Scientist: The target is an HTH-10 family transcription regulator from Halobacteriales: MRYVKVSLVPEDGEIDPTGGTVAASPDHNYEAILHTNRLNDGTAVYLLKISGGPDGLDELFEASDNVLSYDISTLRDGVQAYLHTEPTDVGQALHDLTQRHELVIDMPIEYGPNGGISVASIGGEETVKEAIDDIPENLRVELERLSDYDPELQELSAMLTDRQREILDTAAELGYYQVPREATHQDIADHLGLSTTTVGEHLRKIEARMLSEIAG

The starting binder is this nanobody, numbered sequentially along its chain: EVQLQASGGGLVQAGGSLRLSCAASGRIRIIIAMAWFRQAPGKEREFVTAILMVDGRTSYTDSVKGRFTISRDNAKNTVYLEMNSLKPEDTAVYYCATDGGLHVGIPEGIDDYDYWGQGTQVTVSS

This is the structural model for those sequences.
Amino acid sequence: MRYVKVSLVPEDGEIDPTGGTVAASPDHNYEAILHTNRLNDGTAVYLLKISGGPDGLDELFEASDNVLSYDISTLRDGVQAYLHTEPTDVGQALHDLTQRHELVIDMPIEYGPNGGISVASIGGEETVKEAIDDIPENLRVELERLSDYDPELQELSAMLTDRQREILDTAAELGYYQVPREATHQDIADHLGLSTTTVGEHLRKIEARMLSEIAG
Amino acid sequence: EVQLQASGGGLVQAGGSLRLSCAASGRIRIIIAMAWFRQAPGKEREFVTAILMVDGRTSYTDSVKGRFTISRDNAKNTVYLEMNSLKPEDTAVYYCATDGGLHVGIPEGIDDYDYWGQGTQVTVSS
């Protein structure tokens, strides 16, 4: 079983369940698709996390020809929106892929800074490869992560915050965890725009959190 | 569907340097690893080096460590092999290869690679 994380980046526009209405707004950005399902009539439902306050979202959703109904909830750290929508080309293609291939999608699907999405899946090597080959040609596919699926490693990774994960991934990419070490705290700090003291503190916390689970 | 075009071979004196390139083209959704193999006359094709396109991790066969450097240009789906301090025993046809699967780690076996270039001759005279 493989764990494969890819970025899907549209050639034109952005991946937007509202058909472009939210993507055009300067005041709101998608952060994640928490859940989504396709209904028997071909429409879709989404549970979304959106940055910015709730102000103006109802007007954006009502202005969209693609939004059939919605509900907005204010959270401490953002907005959660339920949408019932007509299908988009990208949304339909992605739902079709999950119907045709024996994959488990590791939710949530996260939005990137370039209007694309980051999708992690679990499946057999050939199944994941076939699914990637079926992705529409107007979406660029960029590999973010490839590993064997290990449920214990996934459980450990889930203990980390998004910031801790970013720092750990940067450290590993730069070779900080190689023997002999190929990077220093300074290299990591320079890459992330942090101080070396901050990097050291974060790495110590990450190591304490993860290594305490393994140590016996 | 994936085509590999290798170039940069030639004749060089011992102690000299060469730079090989290999560009992948065709229908390419994801390339995981690109590798160089070589085959000397009368010998079996052997692994030389490989690079993971996602993060740049590399592997080298022992006989070339410290002399050869593989590098990548993901924008062009291209890898380069900088060969320094060349020896007569480096004389071979150098083949680039890429995998069509989702292998974890750096594959080093001939059977791990699905697509192969035609090769480029490197000859090192004494």

Colleague: All the structures and changes in binding are predictions, not measurements.

Scientist: True or false: G101S, in the binder's CDR3, costs it some binding.

Colleague: False; predicted binding is about the same, so the starting design remains our reference. Glycine and serine both just graze the target's E125 and K129, and the added hydroxyl finds no steady partner.

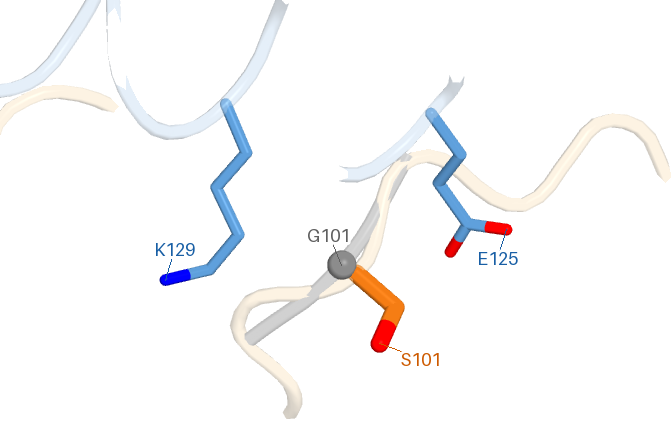
G101S near target E125 and K129, with the old side chain gray, the new one orange and target residues blue. Here and below, any dashes link polar atoms that lie close in one sampled model; the discussion ignores those that don't recur across predictions.

Scientist: Is complex formation favoured or disfavoured by L102Q, next door?

Colleague: Strongly disfavoured, in the prediction. The leucine rests against target V128, K129 and L146 while its backbone hydrogen-bonds to R2 and E125. The mutant can't be placed reliably, but a polar amide probably suits that greasy patch poorly.

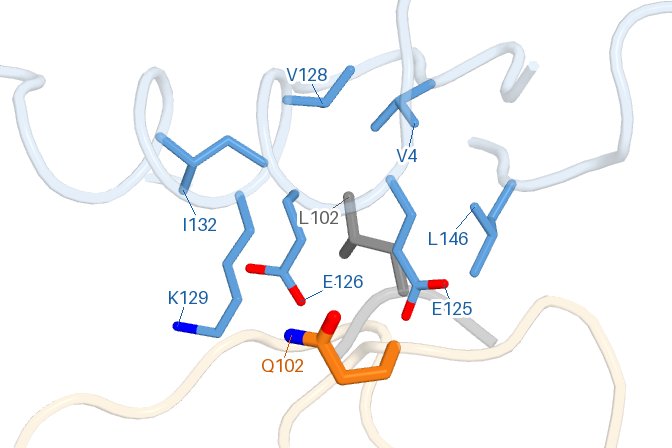
L102Q laid onto the reference's pose, among target V4, E125, V128, K129 and L146.

Scientist: Tell me whether R29G in CDR1, together with V54I in CDR2, affects binding.

Colleague: It seems to: predicted binding weakens sharply. In the reference, R29 hydrogen-bonds to the target backbone at I135, P136 and L139 and leans on I135, while V54 lies against target L143 and E144. The mutant's position is uncertain, and this pair alone can't apportion the blame.

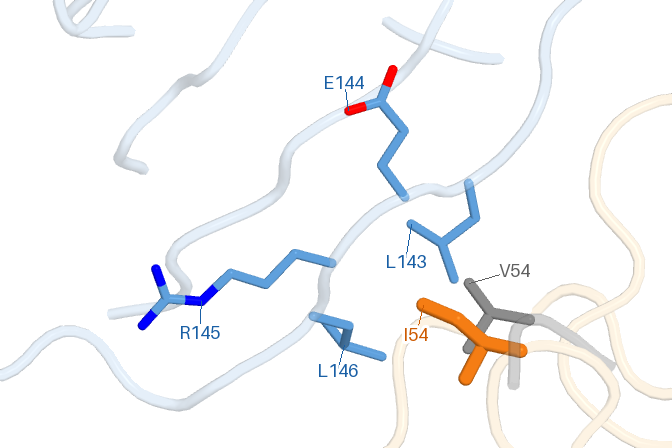
V54I beside target L143, E144, R145 and L146.

Scientist: Say what R29L does to the interaction.

Colleague: It loosens the modelled interaction, leaving no dependable pose. Leucine offers a nonpolar surface, but its side chain can't donate hydrogen bonds to the target's backbone carbonyls as arginine's can, which probably explains the loss.

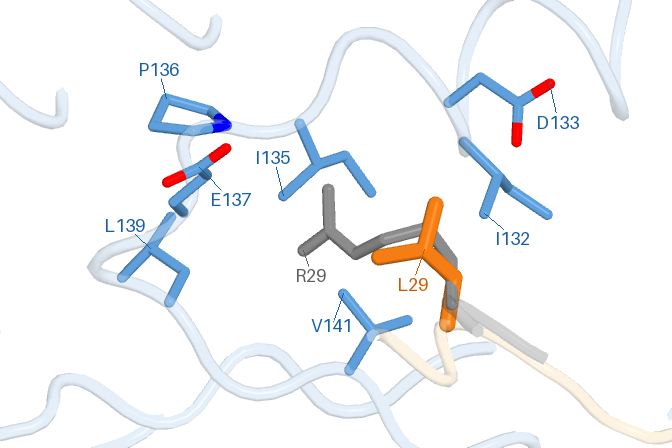
R29L near target I132, I135, P136 and L139.

Scientist: True or false: R29G by itself costs binding.

Colleague: True, and the predicted loss is large, so the earlier pair's result needs no contribution from V54I. Again the placement is unsure. Glycine gives up packing as well as side-chain hydrogen bonds, which may be why it fares worse than leucine.

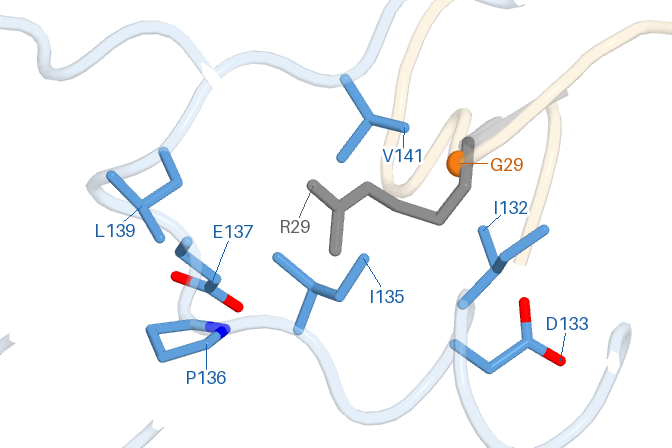
R29G near target I132, I135, P136 and L139.

Scientist: Do G101R and G105D, both in CDR3, favour or disfavour the complex?

Colleague: They're predicted to favour it, and this mutant becomes the reference. The contacts don't show why. R101 still only skims target E125 and K129, binder position 105 has no lasting contact before or after, and the binder's G100 loses its backbone hydrogen bond to K129. Neither swap can claim the gain alone.

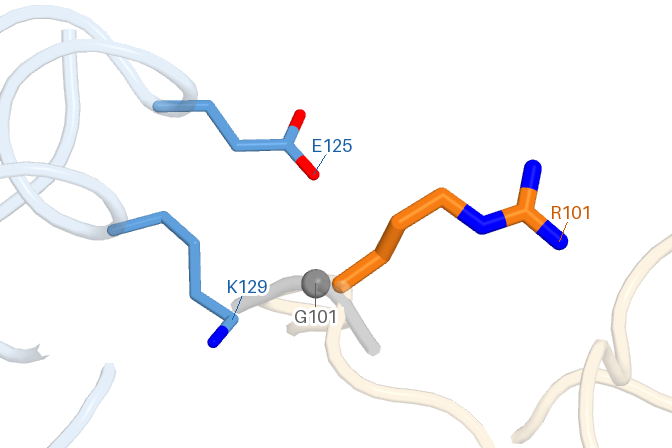
G101R beside target E125 and K129.

Scientist: Tell me whether L52I in CDR2, with R101S, changes binding.

Colleague: Apparently so: computed binding weakens, and we keep the reference. Neither leucine nor isoleucine at 52 steadily meets the target, and serine, like arginine, just brushes target E125 and K129. Since serine matches glycine in the first mutant, arginine may be useful here, perhaps through attraction to E125, but L52I could equally be responsible.

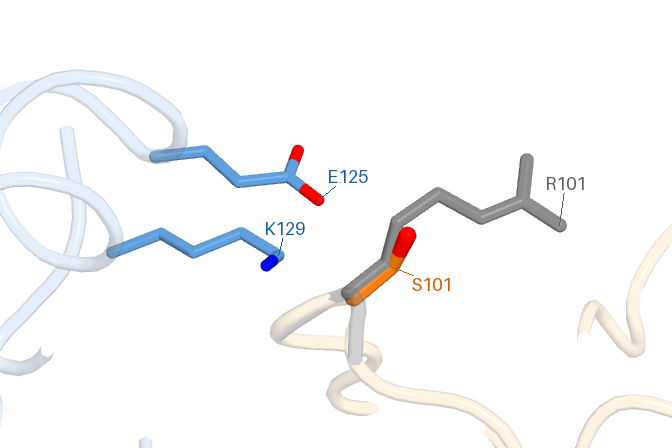
R101S beside target E125 and K129.

Scientist: Say what R29Q and the CDR3 swap V104L do to the interaction.

Colleague: They loosen it greatly in the prediction, and no trustworthy pose emerges. In the reference, R29 bonds to the target backbone and lies along I132 and I135, while V104 nestles against target R2, L146, S147 and D148. Shorter, neutral glutamine may miss those bonds, and leucine may crowd the valine's site, but the effects aren't separated.

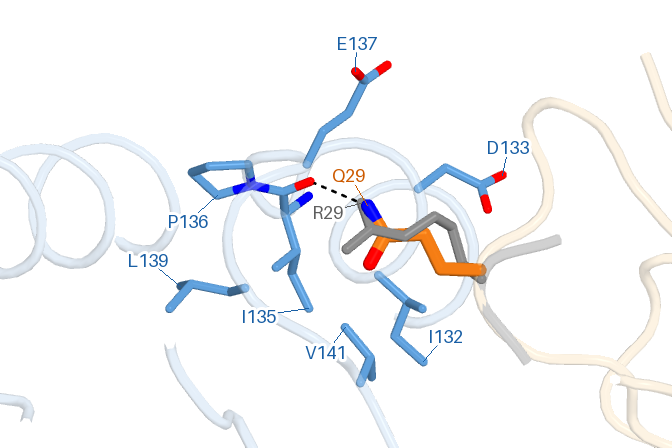
R29Q near target I132, I135, P136 and L139.

Scientist: True or false: H103M with V104D, in CDR3, costs binding.

Colleague: True, predicted binding falls. Histidine grazes target L146, and methionine grazes both that and R2. The aspartate hydrogen-bonds to the backbone of target D148, but keeps only D148 among valine's packing partners and brings two negative charges together.

Elsewhere, binder R101 and D114 gain salt bridges to target E125 and K129 respectively, though R101 also nears the target's positive R2, and binder I32 stops packing against L146. Repulsion and lost packing plausibly outweigh the new bonds.

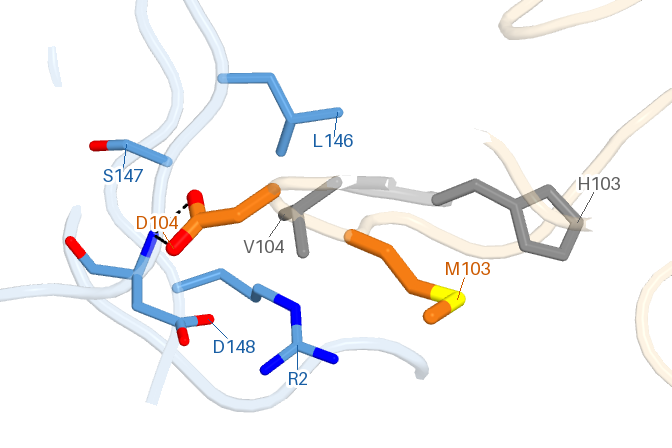
V104D and H103M with target R2, L146, S147 and D148.

Scientist: Is complex formation favoured or disfavoured by I32V in CDR1 plus G100A in CDR3?

Colleague: Favoured, by prediction, and both swaps enter the reference. Isoleucine's packing against target L146 gives way to valine's light touch on L143 and L146, while alanine, like glycine, hardly meets target K129. That doesn't explain a gain. Alanine might stiffen the loop, but its contribution isn't isolated.

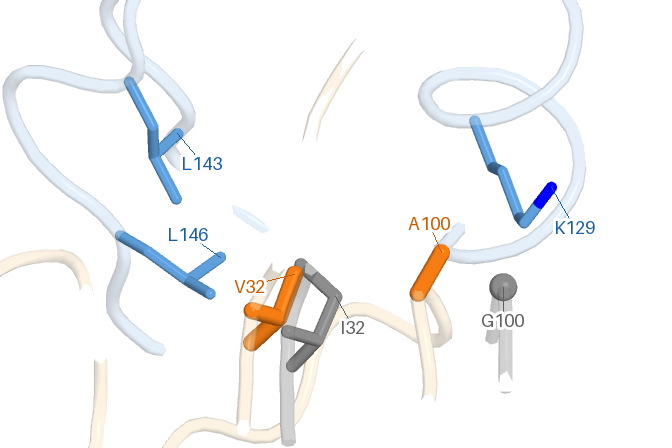
I32V and G100A with target K129, L143 and L146.

Scientist: Tell me whether L102F with V104G affects binding.

Colleague: It seems to: modelled binding is far weaker. Phenylalanine reaches additional target residues, including V4 and I132, and keeps the backbone hydrogen bond to R2, but loses the one to E125. Glycine gives up valine's packing and merely brushes target R2 and D148. Either swap could be costly, and the ring's wider contact doesn't rescue the pair.

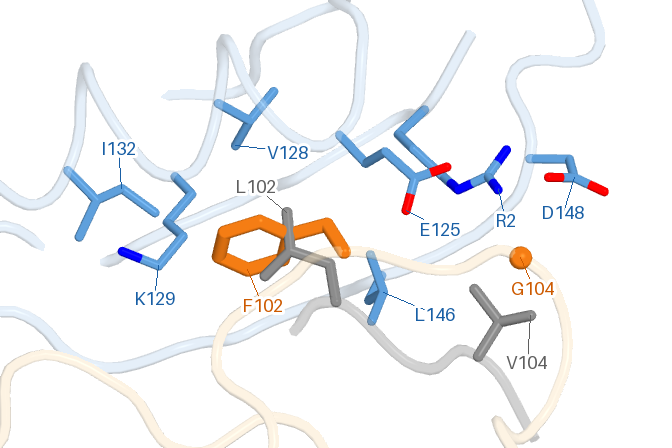
L102F and V104G among target R2, E125, V128, I132, L146 and D148.

Scientist: Say what I106V, in CDR3, does to the interaction.

Colleague: It tightens the predicted interaction and joins the reference. This single swap removes just one carbon, and neither side chain has a steady hold on the target, so the contacts leave the gain unexplained.

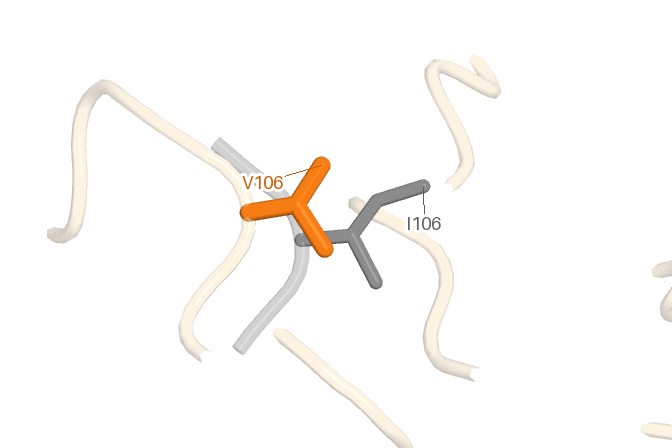
I106V, with no target residue close enough to be drawn.

Scientist: True or false: R101I with L102P costs binding.

Colleague: True, with a large predicted loss. Isoleucine settles against target E125 and K129, where arginine only skims E125. Proline keeps the backbone bond to target R2 and picks up V4, but loses the bond to E125 and packing with K129, while binder V54 slips off target R145. Proline's missing backbone NH could account for the lost bond, though removing arginine's charge may matter too.

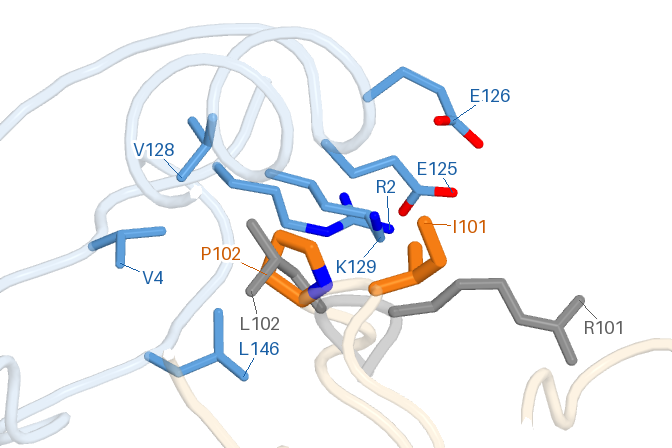
L102P and R101I among target R2, V4, E125, V128, K129 and L146.

Scientist: Do A100G and L102D favour or disfavour the complex?

Colleague: They're predicted to disfavour it heavily, so the reference stands. Binder position 100 hardly reaches target K129 either way. Aspartate forms a salt bridge with target R2 and sits against R2, E125 and L146, but leucine's backbone bonds and its packing with V128 and K129 are gone. A charge in this partly nonpolar site probably hurts, though losing the alanine may contribute.

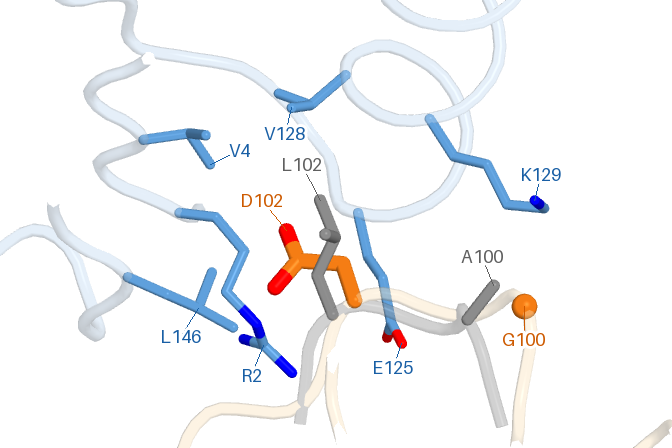
L102D and A100G among target R2, E125, V128, K129 and L146.

Scientist: Which design comes out best overall?

Colleague: The one carrying I32V, G100A, G101R, G105D and I106V. It's predicted to bind far better than the start, with moderate confidence in its modelled interface: EVQLQASGGGLVQAGGSLRLSCAASGRIRIIVAMAWFRQAPGKEREFVTAILMVDGRTSYTDSVKGRFTISRDNAKNTVYLEMNSLKPEDTAVYYCATDARLHVDVPEGIDDYDYWGQGTQVTVSS

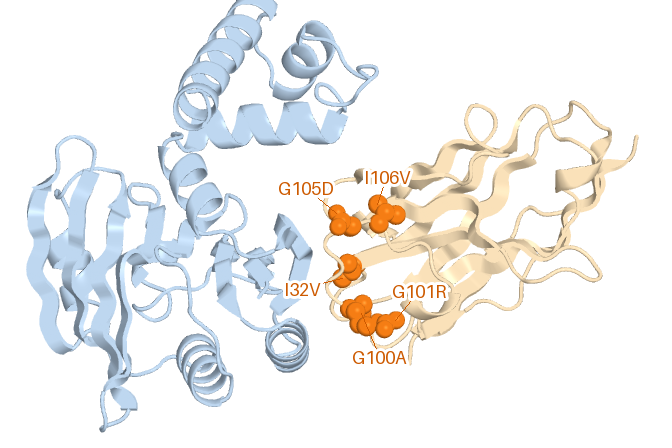
The whole final complex, with the target pale blue, the binder pale orange and side chains that differ from the start as orange spheres.

Scientist: So what does this target want from a binder?

Colleague: The predictions favour arginine at binder position 29, bonding to the target backbone at I135, P136 and L139, supported by aliphatic side chains. Binder I30 covers target I132 and V141, and V54 covers L143 through R145. In CDR3, L102 fits against target E125, V128, K129 and L146, with backbone bonds to R2 and E125, while V104 meets target R2 and L146 through D148.

They disfavour replacing R29 with glycine or leucine, or L102 with glutamine. Every paired swap involving 29, 102 or 104 also loses predicted binding, even with new salt bridges or wider packing, so be wary of acidic residues or altered shapes at 102 and 104. The predicted gains come from keeping those anchors and adjusting nearby positions, mostly ones with little or no target contact.